User: The target is exodeoxyribonuclease III from Synergistales, possibly just one domain, and the design is a 72-residue minibinder.

Target: RVGLTRLAGMTVLNTYVPQGKSVDHPDYEVKKRFLERVRGLVLREMEGPFLWVGDLNVAPTDADVTHPENKRDHVCFCRDIQERFARTSEGLTDLLRTFHPDPGEFTFFDYRVKDALARNIGWRIDHALASPSLAPLATDCFVEREPRGWERPSDHTPLVADFALP

Starting binder: REPRRYRLIYAVLPRDPAEAIRRRFDALGVSISVAEDGSSVDIDRLPDDAESATALVEDGRVVGLRVLRRLP

The predicted pose of the binder on its target:
């Protein structure tokens, strides 16, 4: 389900992009079609203040996953899905990478990897992508690795984006 | 006119029992009631500085939350 909402003078698109299971699974076709639908929304909305945020289930570059050499066929990292994500997000600014350009800022830490969070073994698959009129108004974007009050970390960490809006 | 400052927080929720989901919203200052099967969420209380809180539902399950807060 797609959640498009106007908040504080910006339009916010919240999505969970289907993970896709594997590149030869029917769910991958669903993932590809989902990104095509989002592209249409982005094109319409990005002329104004617009934010696309959520679990987008794509690691866009080699810097966005630990040991990328072992992930070449993964449904969140294969070249096909990276190219499709780049098309869908074309023109938007990746806020987390803007404020933290160095590798190692991950949003997902698999529970099956021993001490993944402490060892920083993870994936960046949650994103905050801002339109040209919104991106200059962003003042910070970061990952909350140890949220205050959580009993134990989720396999995903909260993503935070700050704005100074007129 | 001076700019207004906002913080948007997006959190993916694990596929947990309703109590764990409620605790994660509570850690962000948002009191909710969650159906036992995780199919729906009612926002019961927002913190004073929150502009909105929204649960993202997929296939009848809560998968994430978004909170927008006004900053001082």
């Amino acid at each position: 389900r797609v959640g498009l909402t106007r908040l504080a003078g910006m339009t916010v698109l919240n999505t969970y992009v289907p993970q896709g299971k594997s590149v030869d699974h029917p769910d991958y076709e669903v993932k590809k079609r989902f990104l095509e639908r989002v592209r249409g929304l982005v094109l319409r909305e990005m002329e104004g203040p617009f934010l696309w945020v959520g679990d987008l289930n794509v690691a866009p570059t080699d810097a966005d996953v630990t040991h990328p050499e072992n992930k070449r066929d993964h449904v969140c990292f294969c070249r096909d899905i990276q190219e499709r994500f780049a098309r869908t997000s074309e023109g938007l600014t990746d806020l987390l990478r803007t404020f933290h350009p160095d590798p190692g800022e991950f949003t997902f830490f698999d529970y099956r990897v021993k001490d993944a969070l402490a060892r920083n073994i993870g994936w960046r698959i949650d994103h905050a992508l801002a339109s040209p009129s919104l991106a200059p108004l962003a003042t910070d974007c970061f990952v909350e690795r140890e949220p205050r009050g959580w009993e134990r970390p989720s396999d995903h960490t909260p993503l935070v984006a700050d704005f100074a809006l007129p | 006119r001076e700019p207004r400052r906002y913080r948007l927080i997006y959190a993916v929720l694990p596929r947990d029992p309703a109590e764990a989901i409620r605790r994660r919203f509570d850690a962000l200052g948002v009191s909710i009631s969650v159906a036992e099967d995780g199919s729906s969420v009612d926002i019961d209380r927002l913190p004073d500085d929150a502009e909105s809180a929204t649960a993202l539902v997929e296939d009848g399950r809560v998968v994430g939350l978004r909170v927008l807060r006004r900053l001082p």

Where does it sit?

Expert: The binder's first strand pairs with the target strand running from L159 to L165, while its helix lies near target W150. All structures and binding outcomes here come from computer models rather than measurements.

User: What do the binder edits R7→W and L8→K do? R7 lies against target F142 and V160 and forms a salt bridge with D162; L8 touches target V12 and L51.

Expert: The candidate is far less likely to bind than the start, by the model, and has no reliable placement. Losing the salt bridge or putting a charge among hydrophobic residues could each explain that.

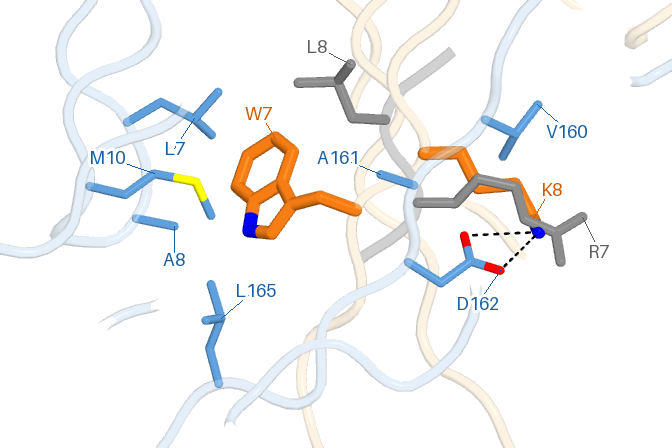
R7→W and L8→K near target M10, V160 and D162, with old side chains gray, new ones orange and target residues blue. The close-ups each come from a single predicted structure, whose polar contacts are dashed; the discussion ignores those that don't recur across predictions.

User: What about L8→F, Y10→G and R66→T? Y10 rests on target N14, V53 and G54, and R66 touches target L7 and hydrogen-bonds to N14.

Expert: This is expected to be a weaker binder. F8 keeps leucine's contacts and adds target V53, but G10 retains only its backbone hydrogen bond to target L159, and T66 just grazes N14. The lost packing probably outweighs any gain.

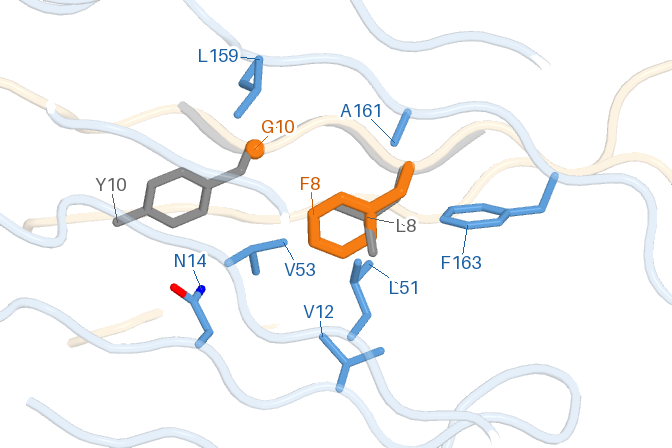
L8→F and Y10→G with target V12, N14, L51 and V53.

User: And R5→W, R7→F and E58→T? R5 brushes target F163 and A164, R7 pairs with target D162, and E58 touches target Y16.

Expert: Together they are predicted to be severely damaging, leaving no dependable pose. Phenylalanine cannot form a salt bridge, which may contribute.

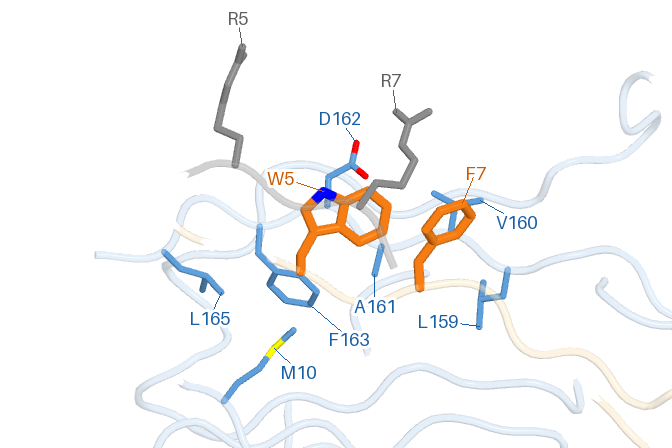
R7→F and R5→W, laid onto the earlier design's pose, near target V160, D162 and F163.

User: Suppose the side chains shrink, with L8→A beside target V12 and L51, and E58→D beside target Y16?

Expert: The candidate is expected to be a much weaker binder, and its position is uncertain. Alanine plausibly leaves a hydrophobic hollow unfilled, though D58 may share the blame.

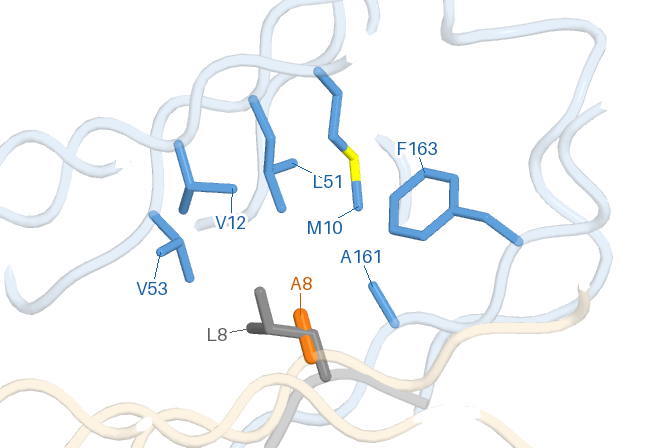
L8→A with target M10, V12, L51 and V53.

User: How do R4→W, Y6→L and L8→M fare? R4 hydrogen-bonds to the backbone of target L165 and P166, Y6 lies on target A8 and L165, and L8 on V12 and L51.

Expert: By the model, this candidate is far less likely to bind. No convincing complex emerges. Reshaping so much of the pairing strand may spoil its fit, but no individual cause stands out.

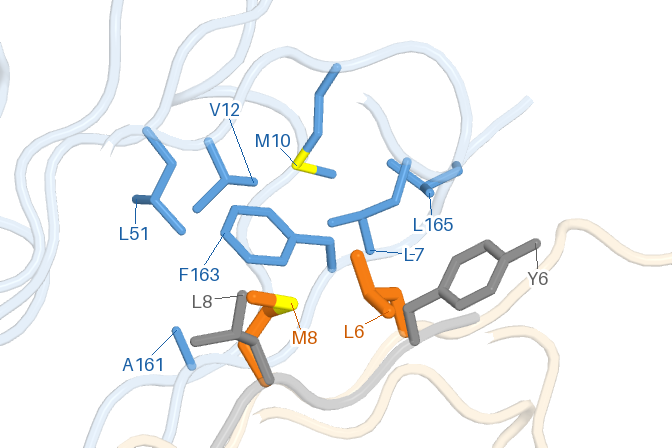
L8→M and Y6→L near target V12, L51 and L165.

User: What of R4→N, R7→Y and R23→N? R4 meets the target's tail, while R7 and R23 form salt bridges with target D162 and E151, respectively.

Expert: These edits are predicted to be very damaging, with no trustworthy pose. Neither neutral replacement can supply arginine's charge pairing, a possible reason.

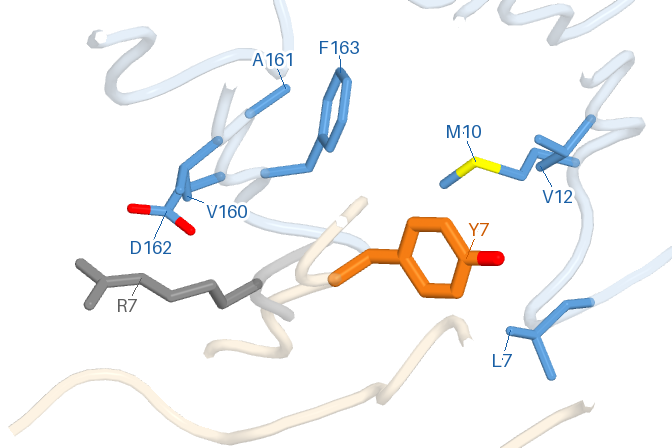
R7→Y near target V160, A161 and D162.

User: What happens with R7→H, L8→E and L71→A? R7 pairs with target D162, which L71 only skims, and L8 meets target V12 and L51.

Expert: A far weaker binder is expected, and the model cannot place it confidently. Histidine is short and mostly uncharged, and burying glutamate among hydrophobic residues is probably costly.

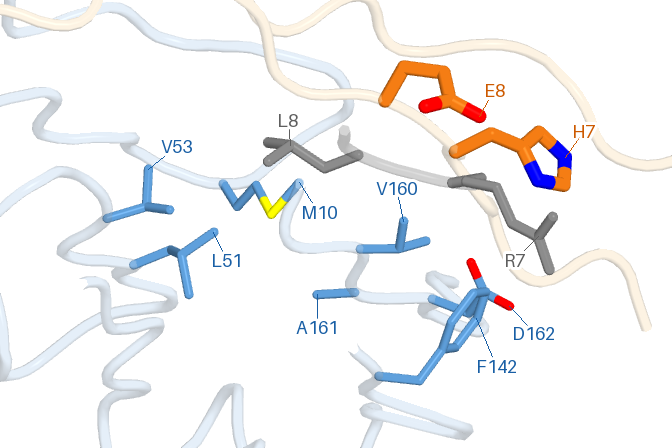
L8→E and R7→H, laid onto the earlier design's pose, near target L51, V53 and D162.

User: Consider R7→K, Y10→V and E58→R. R7 reaches target D162, Y10 covers target N14, V53 and G54, and E58 touches Y16.

Expert: The candidate is much less likely to bind, by the model, and lacks a settled pose. Lysine keeps the charge but may not match arginine's reach and hydrogen bonding; losing the tyrosine ring could also matter.

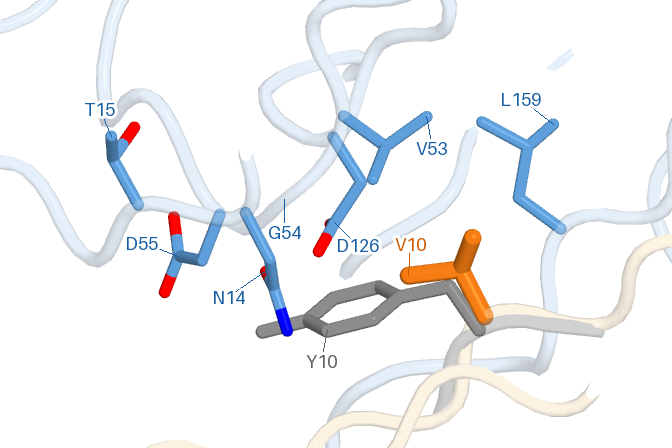
Y10→V with target N14, V53, G54 and D126.

User: And R4→Q with E36→R? R4 bonds to the backbone of target L165 and P166, while E36, in a loop, has no lasting target contact.

Expert: The pair is predicted to be advantageous, and this becomes the best design so far. Q4 keeps the backbone bond to L165 but loses the bond to P166, and R36 stays clear of the target. The contacts don't explain the gain.

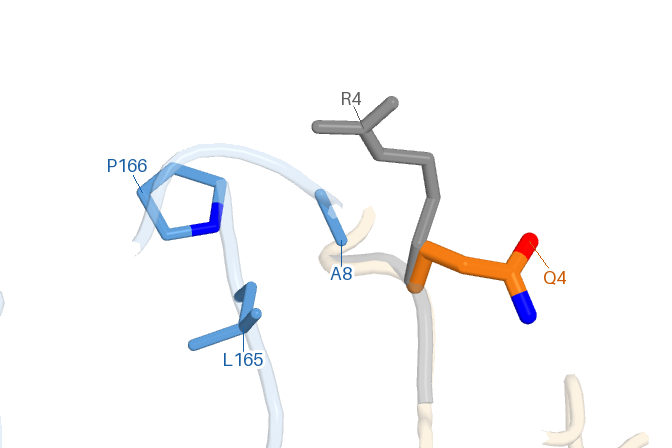
R4→Q beside target A8, L165 and P166.

User: Building on that, what do R24→Q and D59→E do? R24, on the helix, touches target W150 and S154, and D59 forms a salt bridge with target R1.

Expert: They are predicted to be tolerated, with about the same result, so neither is kept. Q24 meets target P158 instead, and E59 loses the bridge. That bridge seems dispensable, unless the new packing offsets its loss.

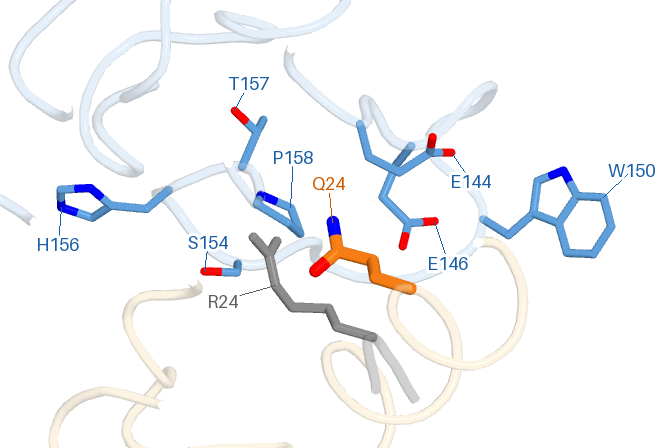
R24→Q among target W150, S154 and P158.

User: What about R24→V and L56→P? R24 is still against target W150 and S154, and L56 lies on target N14 and T15.

Expert: This candidate is expected to be a weaker binder than the best design so far. V24 touches only target P147, and P56 only N14. Proline lacks a backbone NH and may distort the binder's second strand, while valine may be too short.

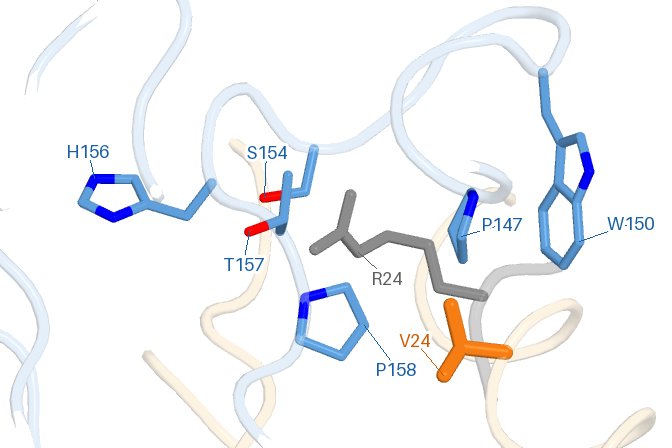
R24→V near target P147, W150 and P158.

User: How about R7→K, R23→H and E58→V? The old residues form salt bridges with target D162, E151 and R1, respectively.

Expert: The combination is predicted to be highly damaging, and no reliable pose remains. Disturbed charge pairing is a plausible cause. K7 appears in another poor candidate, though again not alone.

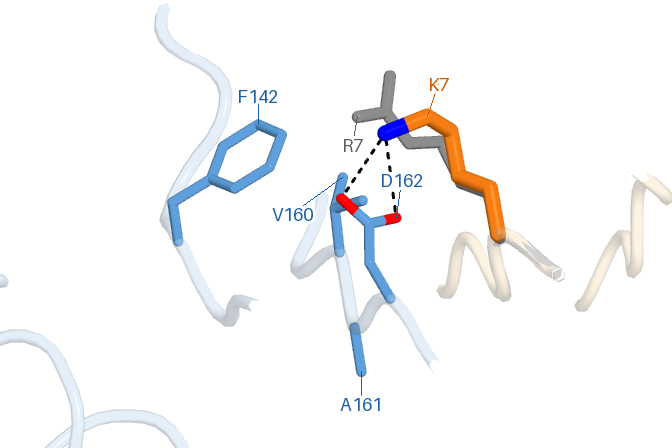
R7→K with target F142, V160 and D162.

User: What do R24→I, R45→D and T54→I give? R24 touches target W150 and S154; the other two make no consistent contact.

Expert: This candidate is more likely to bind, by the model, and is now the best design so far. I24 nestles against target P147, W150 and P158, I54 gains target N14 and V53, and D45 makes no steady contact. The pose shifts, with binder Y10 reaching target D126 and hydrogen-bonding to the backbone of D55. Added hydrophobic packing probably helps, but neither isoleucine can be credited separately.

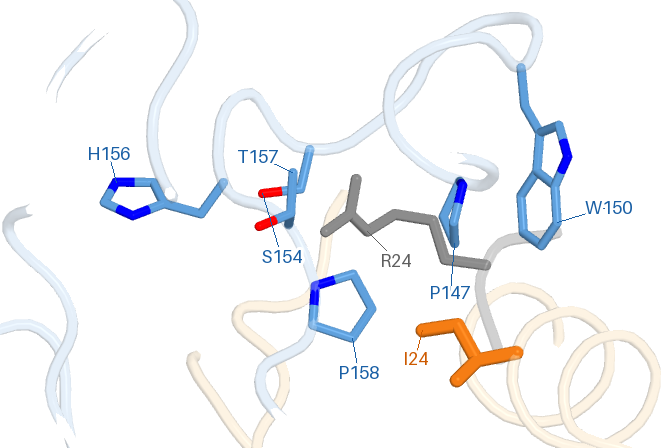
R24→I among target P147, W150 and P158.

User: From there, what of Y10→L, R23→S and I24→L? Y10 now hydrogen-bonds to target D55 and D126, R23 contacts target W150 and E151, and I24 spans P147, W150 and P158.

Expert: The edits are predicted to be damaging. L10 touches target G54 and L159 but has no hydroxyl for those hydrogen bonds. S23 loses the E151 salt bridge, and L24 keeps only P158. Side-chain shape may matter as much as hydrophobicity here.

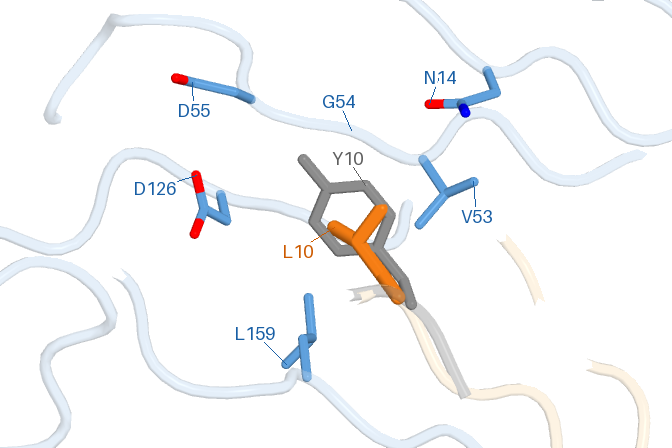
Y10→L near target G54, D55, D126 and L159.

User: And L8→I, E19→A and E58→K? L8 touches target V12 and L51, while neither glutamate has a steady partner in this pose.

Expert: A stronger binder is expected, so this takes over as the best design so far. I8 sits against target M10, L51 and F163 and keeps its backbone bond to A161. Isoleucine suits strands and may fit this hollow better. A19 and K58 make no lasting contact, but they alter the overall charge and could contribute.

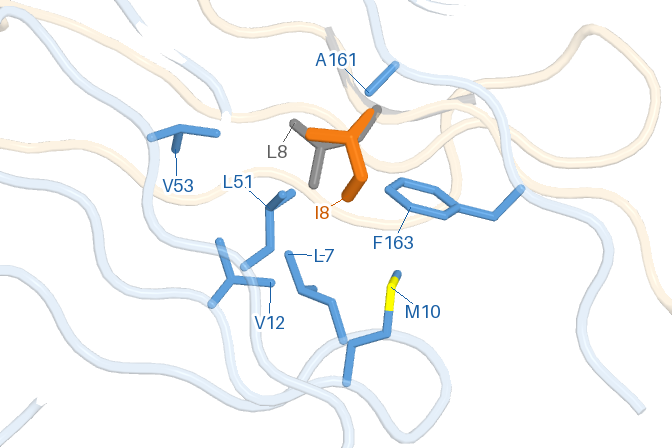
L8→I with target M10, L51, A161 and F163.

User: What follows from I9→Y, A27→R and R69→D? I9 grazes target L159 and V160, A27 rests on target W150, and R69 hardly reaches target R1.

Expert: The candidate is far less likely to bind, by the model. Y9 does pack against target P158 and V160, and R27 forms a salt bridge with target E146, while D69 stays marginal. However, binder I24 loses target P158, and binder L28 loses target F142 and E144. The bulkier residues may be prying the helix away.

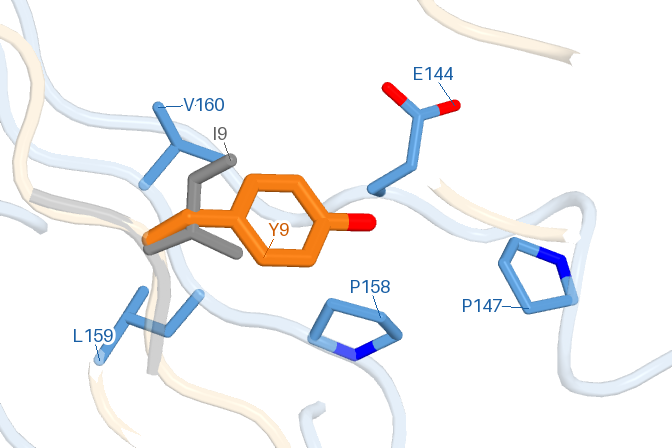
I9→Y near target P158, L159 and V160.

User: What about P14→A, R23→E and L71→I? P14 sits on target P153 and S154, R23 on target W150, and L71 on target R1.

Expert: This is expected to be a weaker binder, so it is set aside. E23 and I71 keep those contacts, but A14 only skims the target loop, and binder V12 loses its backbone bond to target S154. Proline's rigidity may hold that stretch in place; E23 might also be repelled by target E151.

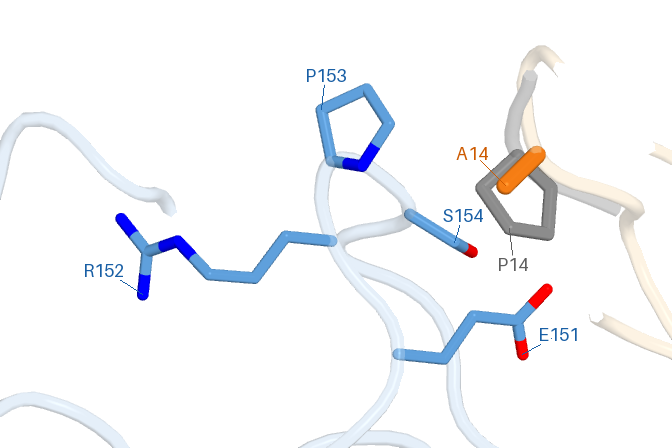
P14→A beside target R152, P153 and S154.

User: Which design is best overall?

Expert: The one carrying R4→Q, L8→I, E19→A, R24→I, E36→R, R45→D, T54→I and E58→K. It is expected to be a much stronger binder than the start, with a confidently modelled interface.

Final binder: REPQRYRIIYAVLPRDPAAAIRRIFDALGVSISVARDGSSVDIDDLPDDAESAIALVKDGRVVGLRVLRRLP

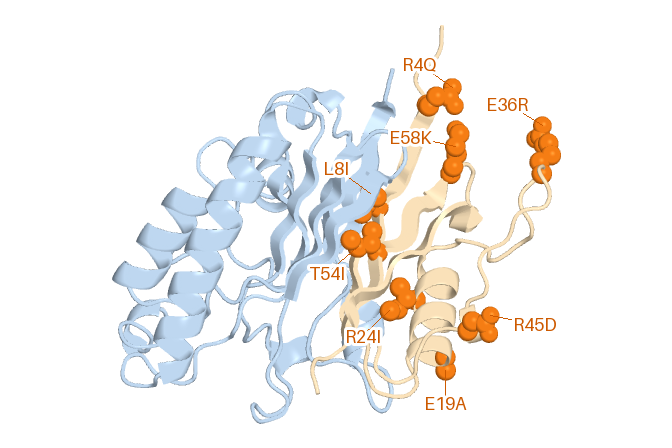
The whole final complex, with the target pale blue, the binder pale orange and side chains that differ from the start as orange spheres.

User: So what does this target want from a binder?

Expert: The predictions favor a strand whose positions 4, 6, 8 and 10 make backbone hydrogen bonds with target L165, F163, A161 and L159. Along it, they favor arginine at 7 for target D162, a branched hydrophobic residue at 8 for target M10, L51 and F163, and tyrosine at 10 for target D55 and D126. Proline at 14 suits the target loop at P153 and S154.

On the helix, they favor isoleucine at 24 among target P147, W150 and P158, a small residue at 27, and leucine at 28 against target F142. Isoleucine at binder position 54 adds packing on target N14 and V53.

They disfavor replacing binder R7, even with lysine, putting a charged or tiny residue at 8, removing the ring at 10, adding bulk at 9 and 27 together, and placing proline at 56. Because every candidate combines edits, each preference remains an inference.